How can a small binder cover exposed aromatic rings while also satisfying the polar groups beside them? This site on pyridoxamine 5'-phosphate oxidase poses that problem, with oily side chains lying next to a lysine, a serine and a glutamate. Every structure and binding effect described here is computed, and none has been measured.

The target sequence is MDYLKTLVQEIHSVVMATVDEAGNPHTSVMDMMLEDGQTVYFLTASFKSLFKRLKDDGRASVTGMTQGNGTRERKSITLTGQVEHIGKEKLEDLLAAKPYMYDIYPTEEGRSFLEVFRFKHAKGEFYDLTQLPPFQDNFEIKL

The starting minibinder is NNHVFQFKDPADSARADELVEQAEQGTLTDRGFDDLLKLLKKADDEGLDDDAEVLAEVLGQVFDDFFFP

Structure prediction before any mutation:
Amino acid sequence: MDYLKTLVQEIHSVVMATVDEAGNPHTSVMDMMLEDGQTVYFLTASFKSLFKRLKDDGRASVTGMTQGNGTRERKSITLTGQVEHIGKEKLEDLLAAKPYMYDIYPTEEGRSFLEVFRFKHAKGEFYDLTQLPPFQDNFEIKL
Amino acid sequence: NNHVFQFKDPADSARADELVEQAEQGTLTDRGFDDLLKLLKKADDEGLDDDAEVLAEVLGQVFDDFFFP
Repeated sequence: MDYLKTLVQEIHSVVMATVDEAGNPHTSVMDMMLEDGQTVYFLTASFKSLFKRLKDDGRASVTGMTQGNGTRERKSITLTGQVEHIGKEKLEDLLAAKPYMYDIYPTEEGRSFLEVFRFKHAKGEFYDLTQLPPFQDNFEIKL
Repeated sequence: NNHVFQFKDPADSARADELVEQAEQGTLTDRGFDDLLKLLKKADDEGLDDDAEVLAEVLGQVFDDFFFP
């Protein structure tokens, strides 16, 4: 089972939890856009408050599930750990993987604000509710 | 908004004022969003740190927690 491929290719959109400077939790929707067998990559715009939370603190927990008509058709991944900012590294690969970004940021000026993050350290949990008994497994990211 | 924009081109400052008001009123258009991004980039290029901070905050308020990056 390749959980990073499942997270990027089958789940895609996740809810990401981050923490602000005051210690308050925030949730955002985020796409897991690319994986390389070692970690997953995502991006956000440098003018968003999420960018500052990720860059300054970097603690993040994401959860997402596969599409389906209810719990028994779904698998889920939770990934909890520390992200790191890598600037423009792999940005063109992420945009190629998610071309809808060109619809949101149609100009090069707008896209100049997009910057890339990846999980540096994380613990993952996988659940498969499509079988009985339900299957659970753990994995990790260690860069 | 009490901020005074100081772009080299006064038309850019006037456009920034208009766009900030539209964002505060919830009437910002797709073109208005693209124009805000251009003005933020221009403020960065002109070294206008205070102008850039205001524009980034406005963009963040419009786009923060948006469904995707």

The binder's second helix sets Leu37 and Leu40 against target Phe47 and Phe113. Its third helix runs past target Phe47, Lys48 and Ser49, and its tail reaches target Met101 and Ile104. Each mutant is compared with its parent, the best design so far.

Would L40K+P69G leave the binder holding the target any differently from the starting design? Yes, it is predicted to bind more weakly. In the parent, Leu40 rests on target Phe47 and Phe113, while the terminal Pro69 meets target Leu43 and Met101. The mutant cannot be placed reliably. A charge among aromatic rings and a floppier tail are both plausible costs, and neither edit is kept.

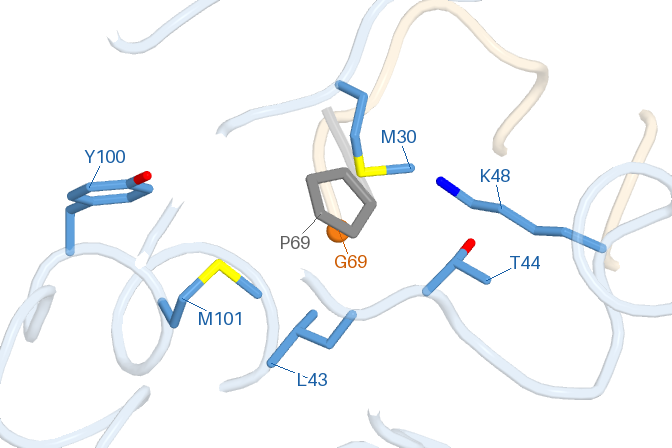
P69G is shown near target Leu43, Lys48 and Met101, with the old side chain gray, the new one orange and the target's residues blue. The close-ups each come from a single predicted structure, whose polar contacts are dashed; some don't hold up in repeat predictions, and the text doesn't count them.

Is the binder worse than its parent after L37E+L40F? Yes, modelled binding is worse, with no dependable bound arrangement. Leu37 had nestled among target Phe47, Tyr105, Gly110 and Phe113, where a glutamate would probably shed water without finding a compensating charge. The bulkier Phe40 may share the blame.

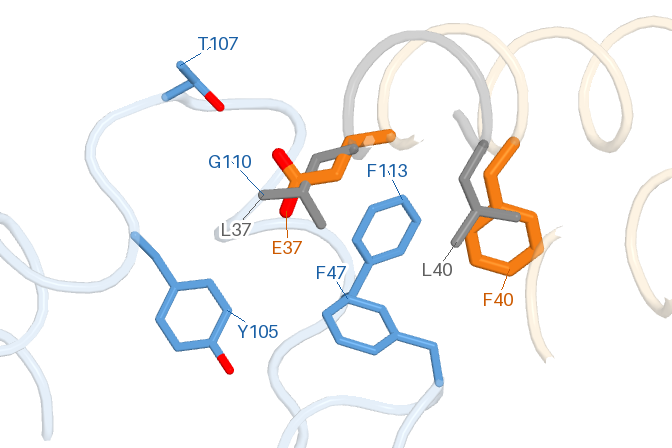
L37E+L40F is shown with target Phe47, Tyr105, Gly110 and Phe113.

Would you expect G60N to help the binder engage the target? Yes, it is predicted to help. Gly60, in the third helix, only grazes target Phe47. Asparagine hydrogen bonds to the backbone of target Phe47 and Ser49 and to the Ser49 side chain, and lies against target Lys48. These bonds seem to outweigh binder Asp64's lost packing on that serine. This mutant becomes the parent.

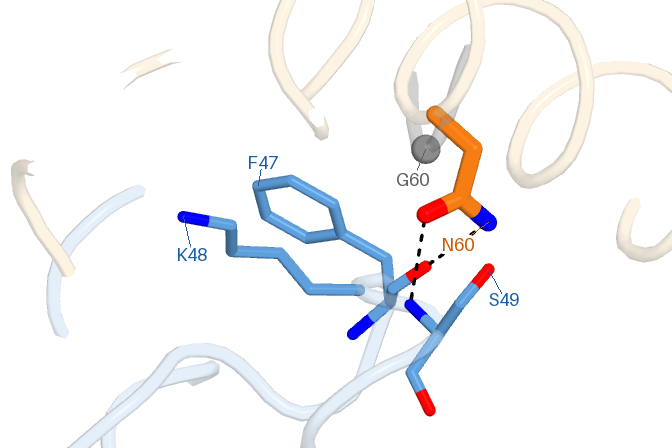
G60N is shown beside target Phe47, Lys48 and Ser49.

Does Q6D+P69F change how well the binder holds on? No, predicted binding is essentially the same. Binder position 6, in a loop, has no lasting target contact either way. Phe69 keeps target Met101, exchanges Leu43 for Ile104, and moves its backbone hydrogen bond from target Tyr105 to Lys48. The trade looks even, and the parent stays.

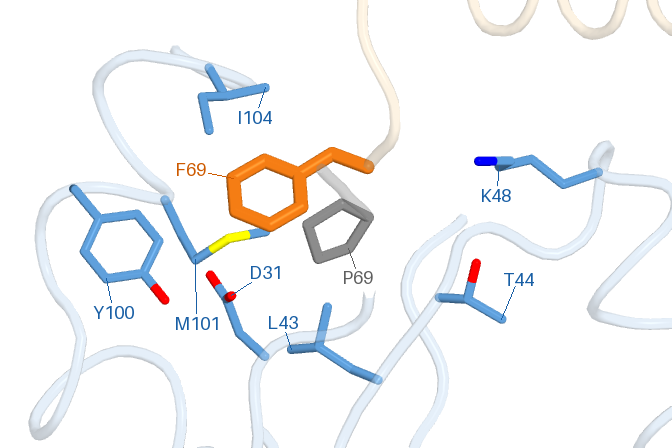
P69F is shown among target Leu43, Lys48, Met101 and Ile104.

Is N60V+F68W a poorer binder than the parent? No, its computed binding is about equal. Valine gives up Asn60's hydrogen bonds. In the tail, Trp68 leaves target Ile104 for Val29 and Met30 and adds a hydrogen bond to target Asp31. A gain may be cancelling a loss, though the pair cannot establish that. Neither edit is carried forward.

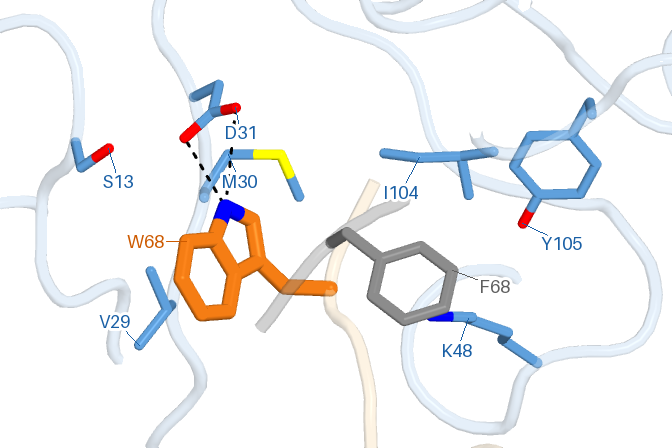
F68W is shown with target Val29, Met30, Asp31 and Ile104.

Should F63A help the binder engage? No, engagement seems unaffected in the model. Phe63, on the third helix, only brushes target Lys48 in this parent, and alanine sits against the same residue. The ring appears dispensable, but the parent is retained.

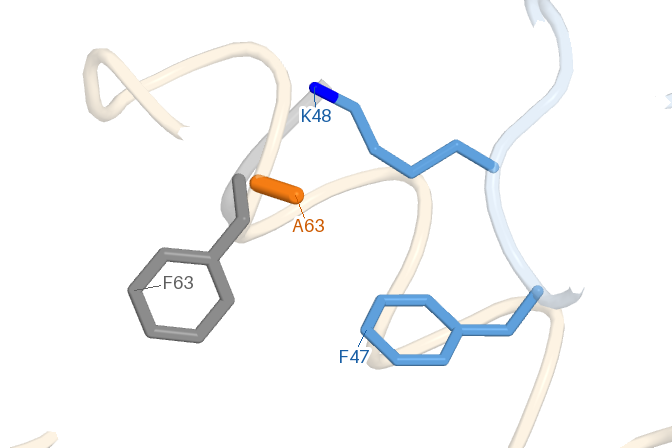
F63A is shown beside target Phe47 and Lys48.

Would L59A+F63A make any difference to binding? Yes, it is predicted to be far stronger. Ala59 still touches target Phe47, as leucine did, while Ala63 lightly skims target Phe47 and Lys48. Since F63A alone changed little, the gain points to L59A, by itself or in combination. Smaller side chains may let the third helix settle more comfortably against the ring, although the contacts hardly explain so large an effect. Both edits enter the parent.

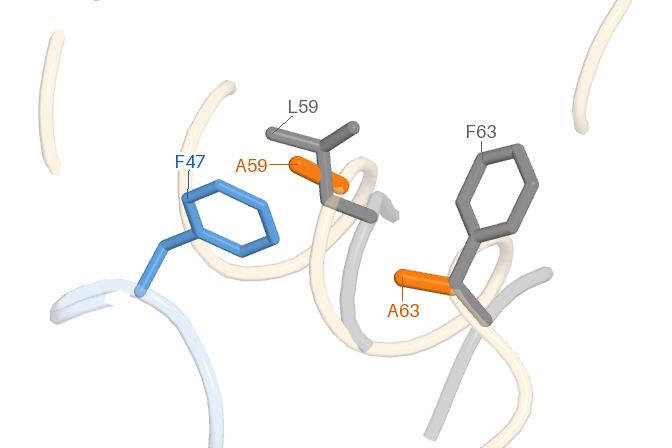
L59A+F63A is shown with target Phe47.

Does D34L+N60M leave the binder worse off? Yes, predicted binding is far worse. Asp34, on the second helix, lies against target Pro106 and Thr107, whereas Leu34 meets target Glu109, Gly110 and Phe113 as the binder shifts. Met60 loses the hydrogen bonds to target Ser49, and binder Leu37 leaves target Tyr105 and Gly110. Either edit could have unseated the helices.

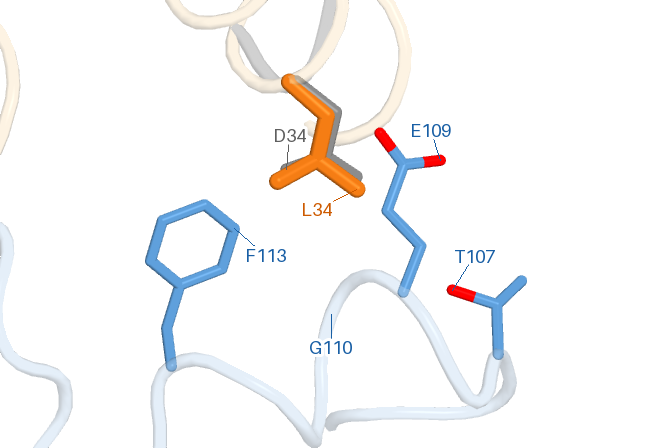
D34L is shown near target Glu109, Gly110 and Phe113, with the old binder overlaid on the new pose.

Might A56Y+N60D improve engagement? No, it is expected to hinder it severely. Tyr56 presses on target Phe47, which alanine scarcely reached, and Asp60 keeps the hydrogen bonds to target Ser49. Meanwhile binder Lys41 loses target Glu109 and Ser112. Crowding by tyrosine or partial burial of aspartate's charge could be responsible, even with the bonds intact.

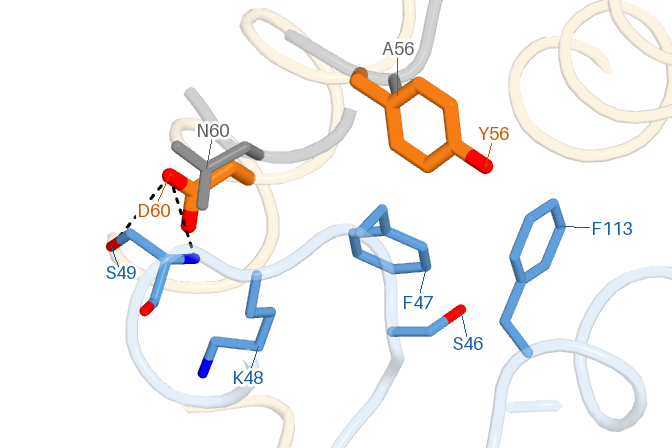
A56Y+N60D is shown with target Phe47, Lys48 and Ser49.

Would D65G bind any differently from the parent? Yes, more weakly, according to the prediction. Asp65, late in the third helix, touches target Ser28 and forms a salt bridge with target Lys48. Glycine makes no steady contact. The lost charge pair is a likely cause, and glycine's flexibility may also fray the helix.

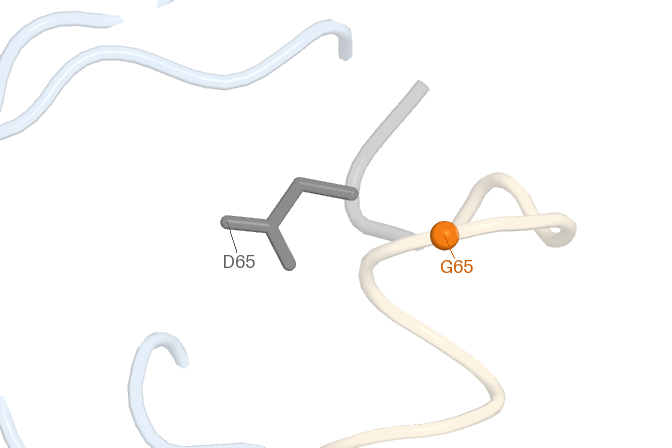
D65G is shown with the old binder overlaid on the new pose and no target residue near enough to draw.

Is the binder worse after K38R+A59E? Yes, it is computed to bind far worse, and its position becomes uncertain. In the parent, Lys38 lies along target Thr107 and Glu109, and Ala59 faces target Phe47. Arginine preserves the charge, so the likelier culprit is a carboxylate aimed at an aromatic ring, though neither edit is tested alone.

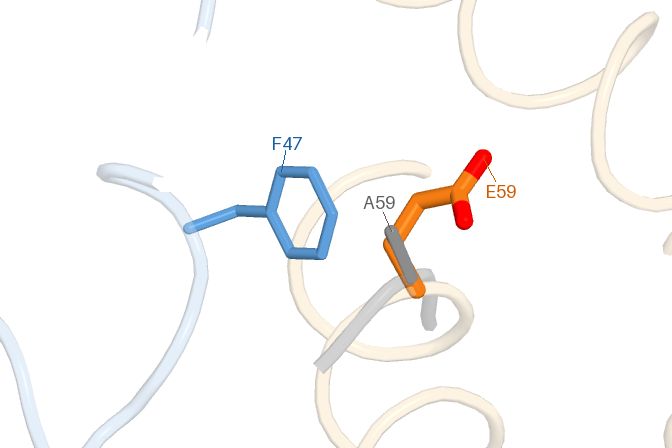
A59E is shown beside target Phe47.

Would you expect L40M+P69V to help? No, it hinders engagement in the model. Met40 still meets target Phe47 and Phe113. Val69 keeps the backbone hydrogen bond to target Tyr105 but loses target Leu43, and neighbouring Phe68 lets go of target Lys48 and Ile104. Proline's rigidity may organize the tail, or flexible methionine may fit less well than leucine.

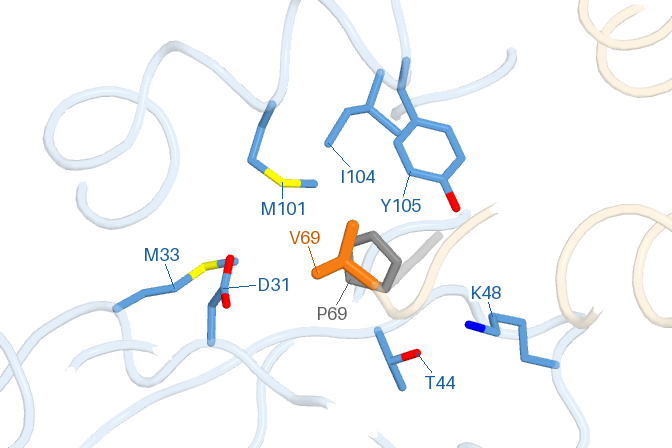
P69V is shown with target Met101, Ile104 and Tyr105.

Does A56V alter the binder's grip? Yes, the predicted grip is far weaker. Valine makes fuller contact with target Phe47 than alanine does, while binder Pro69 loses target Leu43. Together with the tyrosine mutant, this suggests that the third helix has little room here, so added contact may really be crowding.

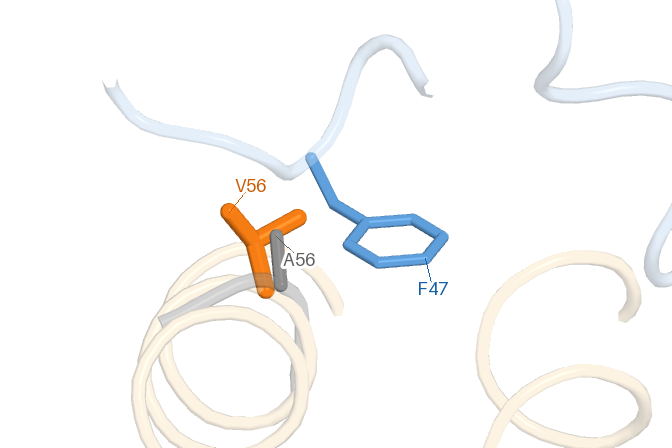
A56V is shown next to target Phe47.

Is K41I+A59R a worse binder than the parent? Yes, much worse by prediction, and no trustworthy placement emerges. Lys41 had stretched from the second helix across target Glu109, Ser112 and Phe113, and isoleucine lacks both its reach and its charge. Arginine puts a long, charged side chain where Ala59 met target Phe47. Either change could spoil the fit.

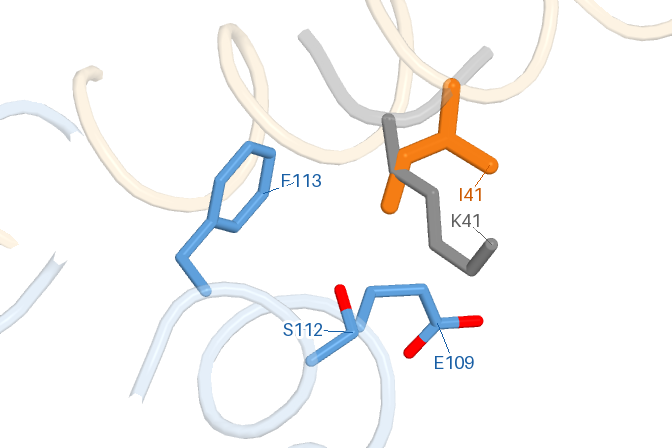
K41I is shown with target Glu109, Ser112 and Phe113.

Should D44Q+F67G help the binder engage the target? Yes, the model says it should. Gln44, on the second helix, only grazes target Phe113, as aspartate did, and Gly67 gives up a faint touch on target Ile104. Binder Phe68 and Pro69 both gain packing against target Tyr105. Glycine may free the tail to settle, and removing a charge near an aromatic ring may help, but the credit cannot be divided. Both edits join the parent.

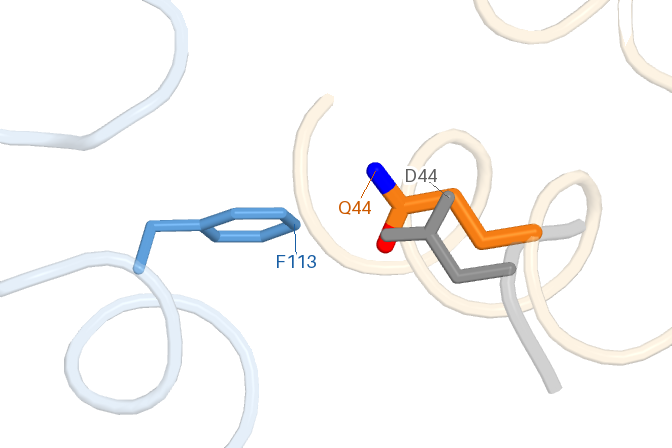
D44Q is shown beside target Phe113.

Would K41N+N60Y change binding? Yes, it is predicted to become far weaker, with no convincing bound structure. Asparagine is probably too short to replace Lys41 against target Phe113. Tyrosine seems too large for the spot where Asn60 bonds to target Ser49. Their separate costs are unknown.

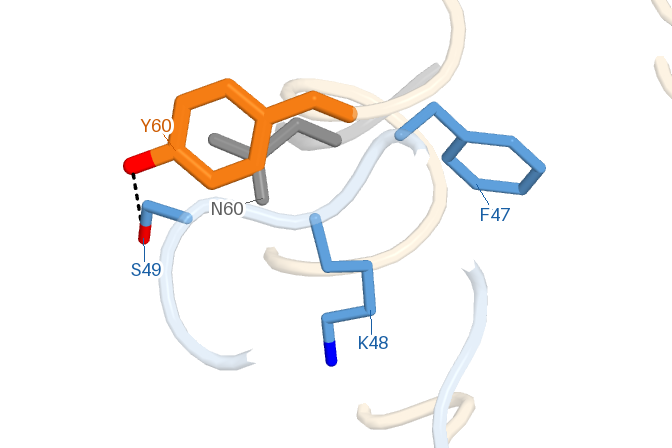
N60Y is shown with target Phe47, Lys48 and Ser49.

Does A63V make a worse binder? Yes, computed binding is far worse. Valine adds target Phe47 to alanine's contact with Lys48, but binder Phe33, Phe68 and Pro69 lose target Phe47, Tyr105 and Ile104, respectively. Phenylalanine was tolerated here in an earlier parent, so size alone is a doubtful explanation. Valine branches close to the backbone, which may suit this helix and its seating poorly.

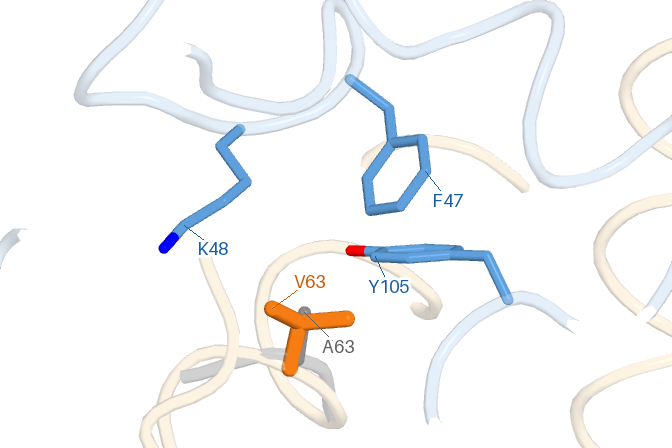
A63V is shown among target Phe47, Lys48 and Tyr105.

Would you expect N60S to aid engagement? No, predicted engagement is about unchanged. Serine keeps the hydrogen bond to the backbone of target Ser49, loses the one to its side chain, and leans on target Phe47 instead of Lys48. A small polar group that reaches the backbone appears sufficient. The parent stays.

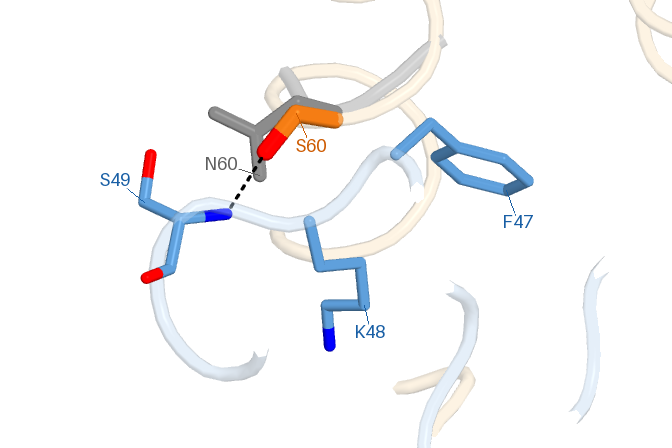
N60S is shown beside target Phe47, Lys48 and Ser49.

The best design overall carries D44Q+L59A+G60N+F63A+F67G. It is predicted to bind far better than the start, and its interface is modelled with confidence.

Its sequence is NNHVFQFKDPADSARADELVEQAEQGTLTDRGFDDLLKLLKKAQDEGLDDDAEVLAEVANQVADDFGFP

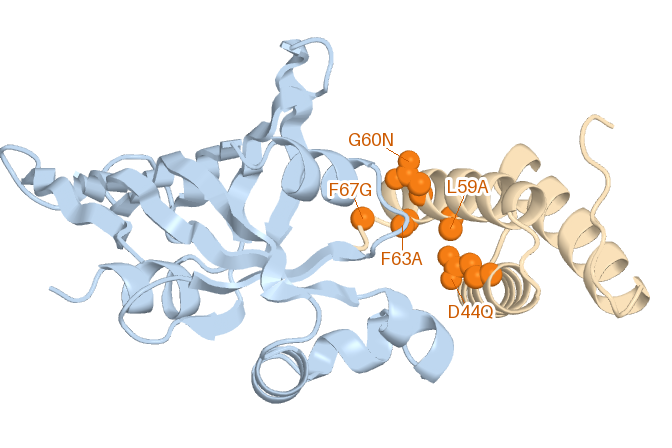
The whole final complex is shown with the target pale blue, the binder pale orange and the side chains that differ from the start as orange spheres.

What, then, does this target want? The predictions favor a nonpolar cover for target Phe47, Tyr105 and Phe113, supplied by binder Phe33, Leu37, Leu40 and the long side chain of Lys41. On the third helix they favor alanine at positions 56, 59 and 63, a compact hydrogen-bonding residue such as asparagine or serine at 60 for target Ser49, and acidic Asp64 and Asp65 near target Lys48. In the tail, Phe68 and Pro69 provide both packing and backbone hydrogen bonds, and Gly67 is favored when paired with Gln44.

The clearest things to avoid are valine at binder position 56 or 63 and glycine at 65, each of which weakens predicted binding by itself. Paired edits also warn, less directly, against charge at 37, 40 or 59 and against bulk at 60. Around target Phe47, the predictions favor leaving the ring room over filling every apparent gap.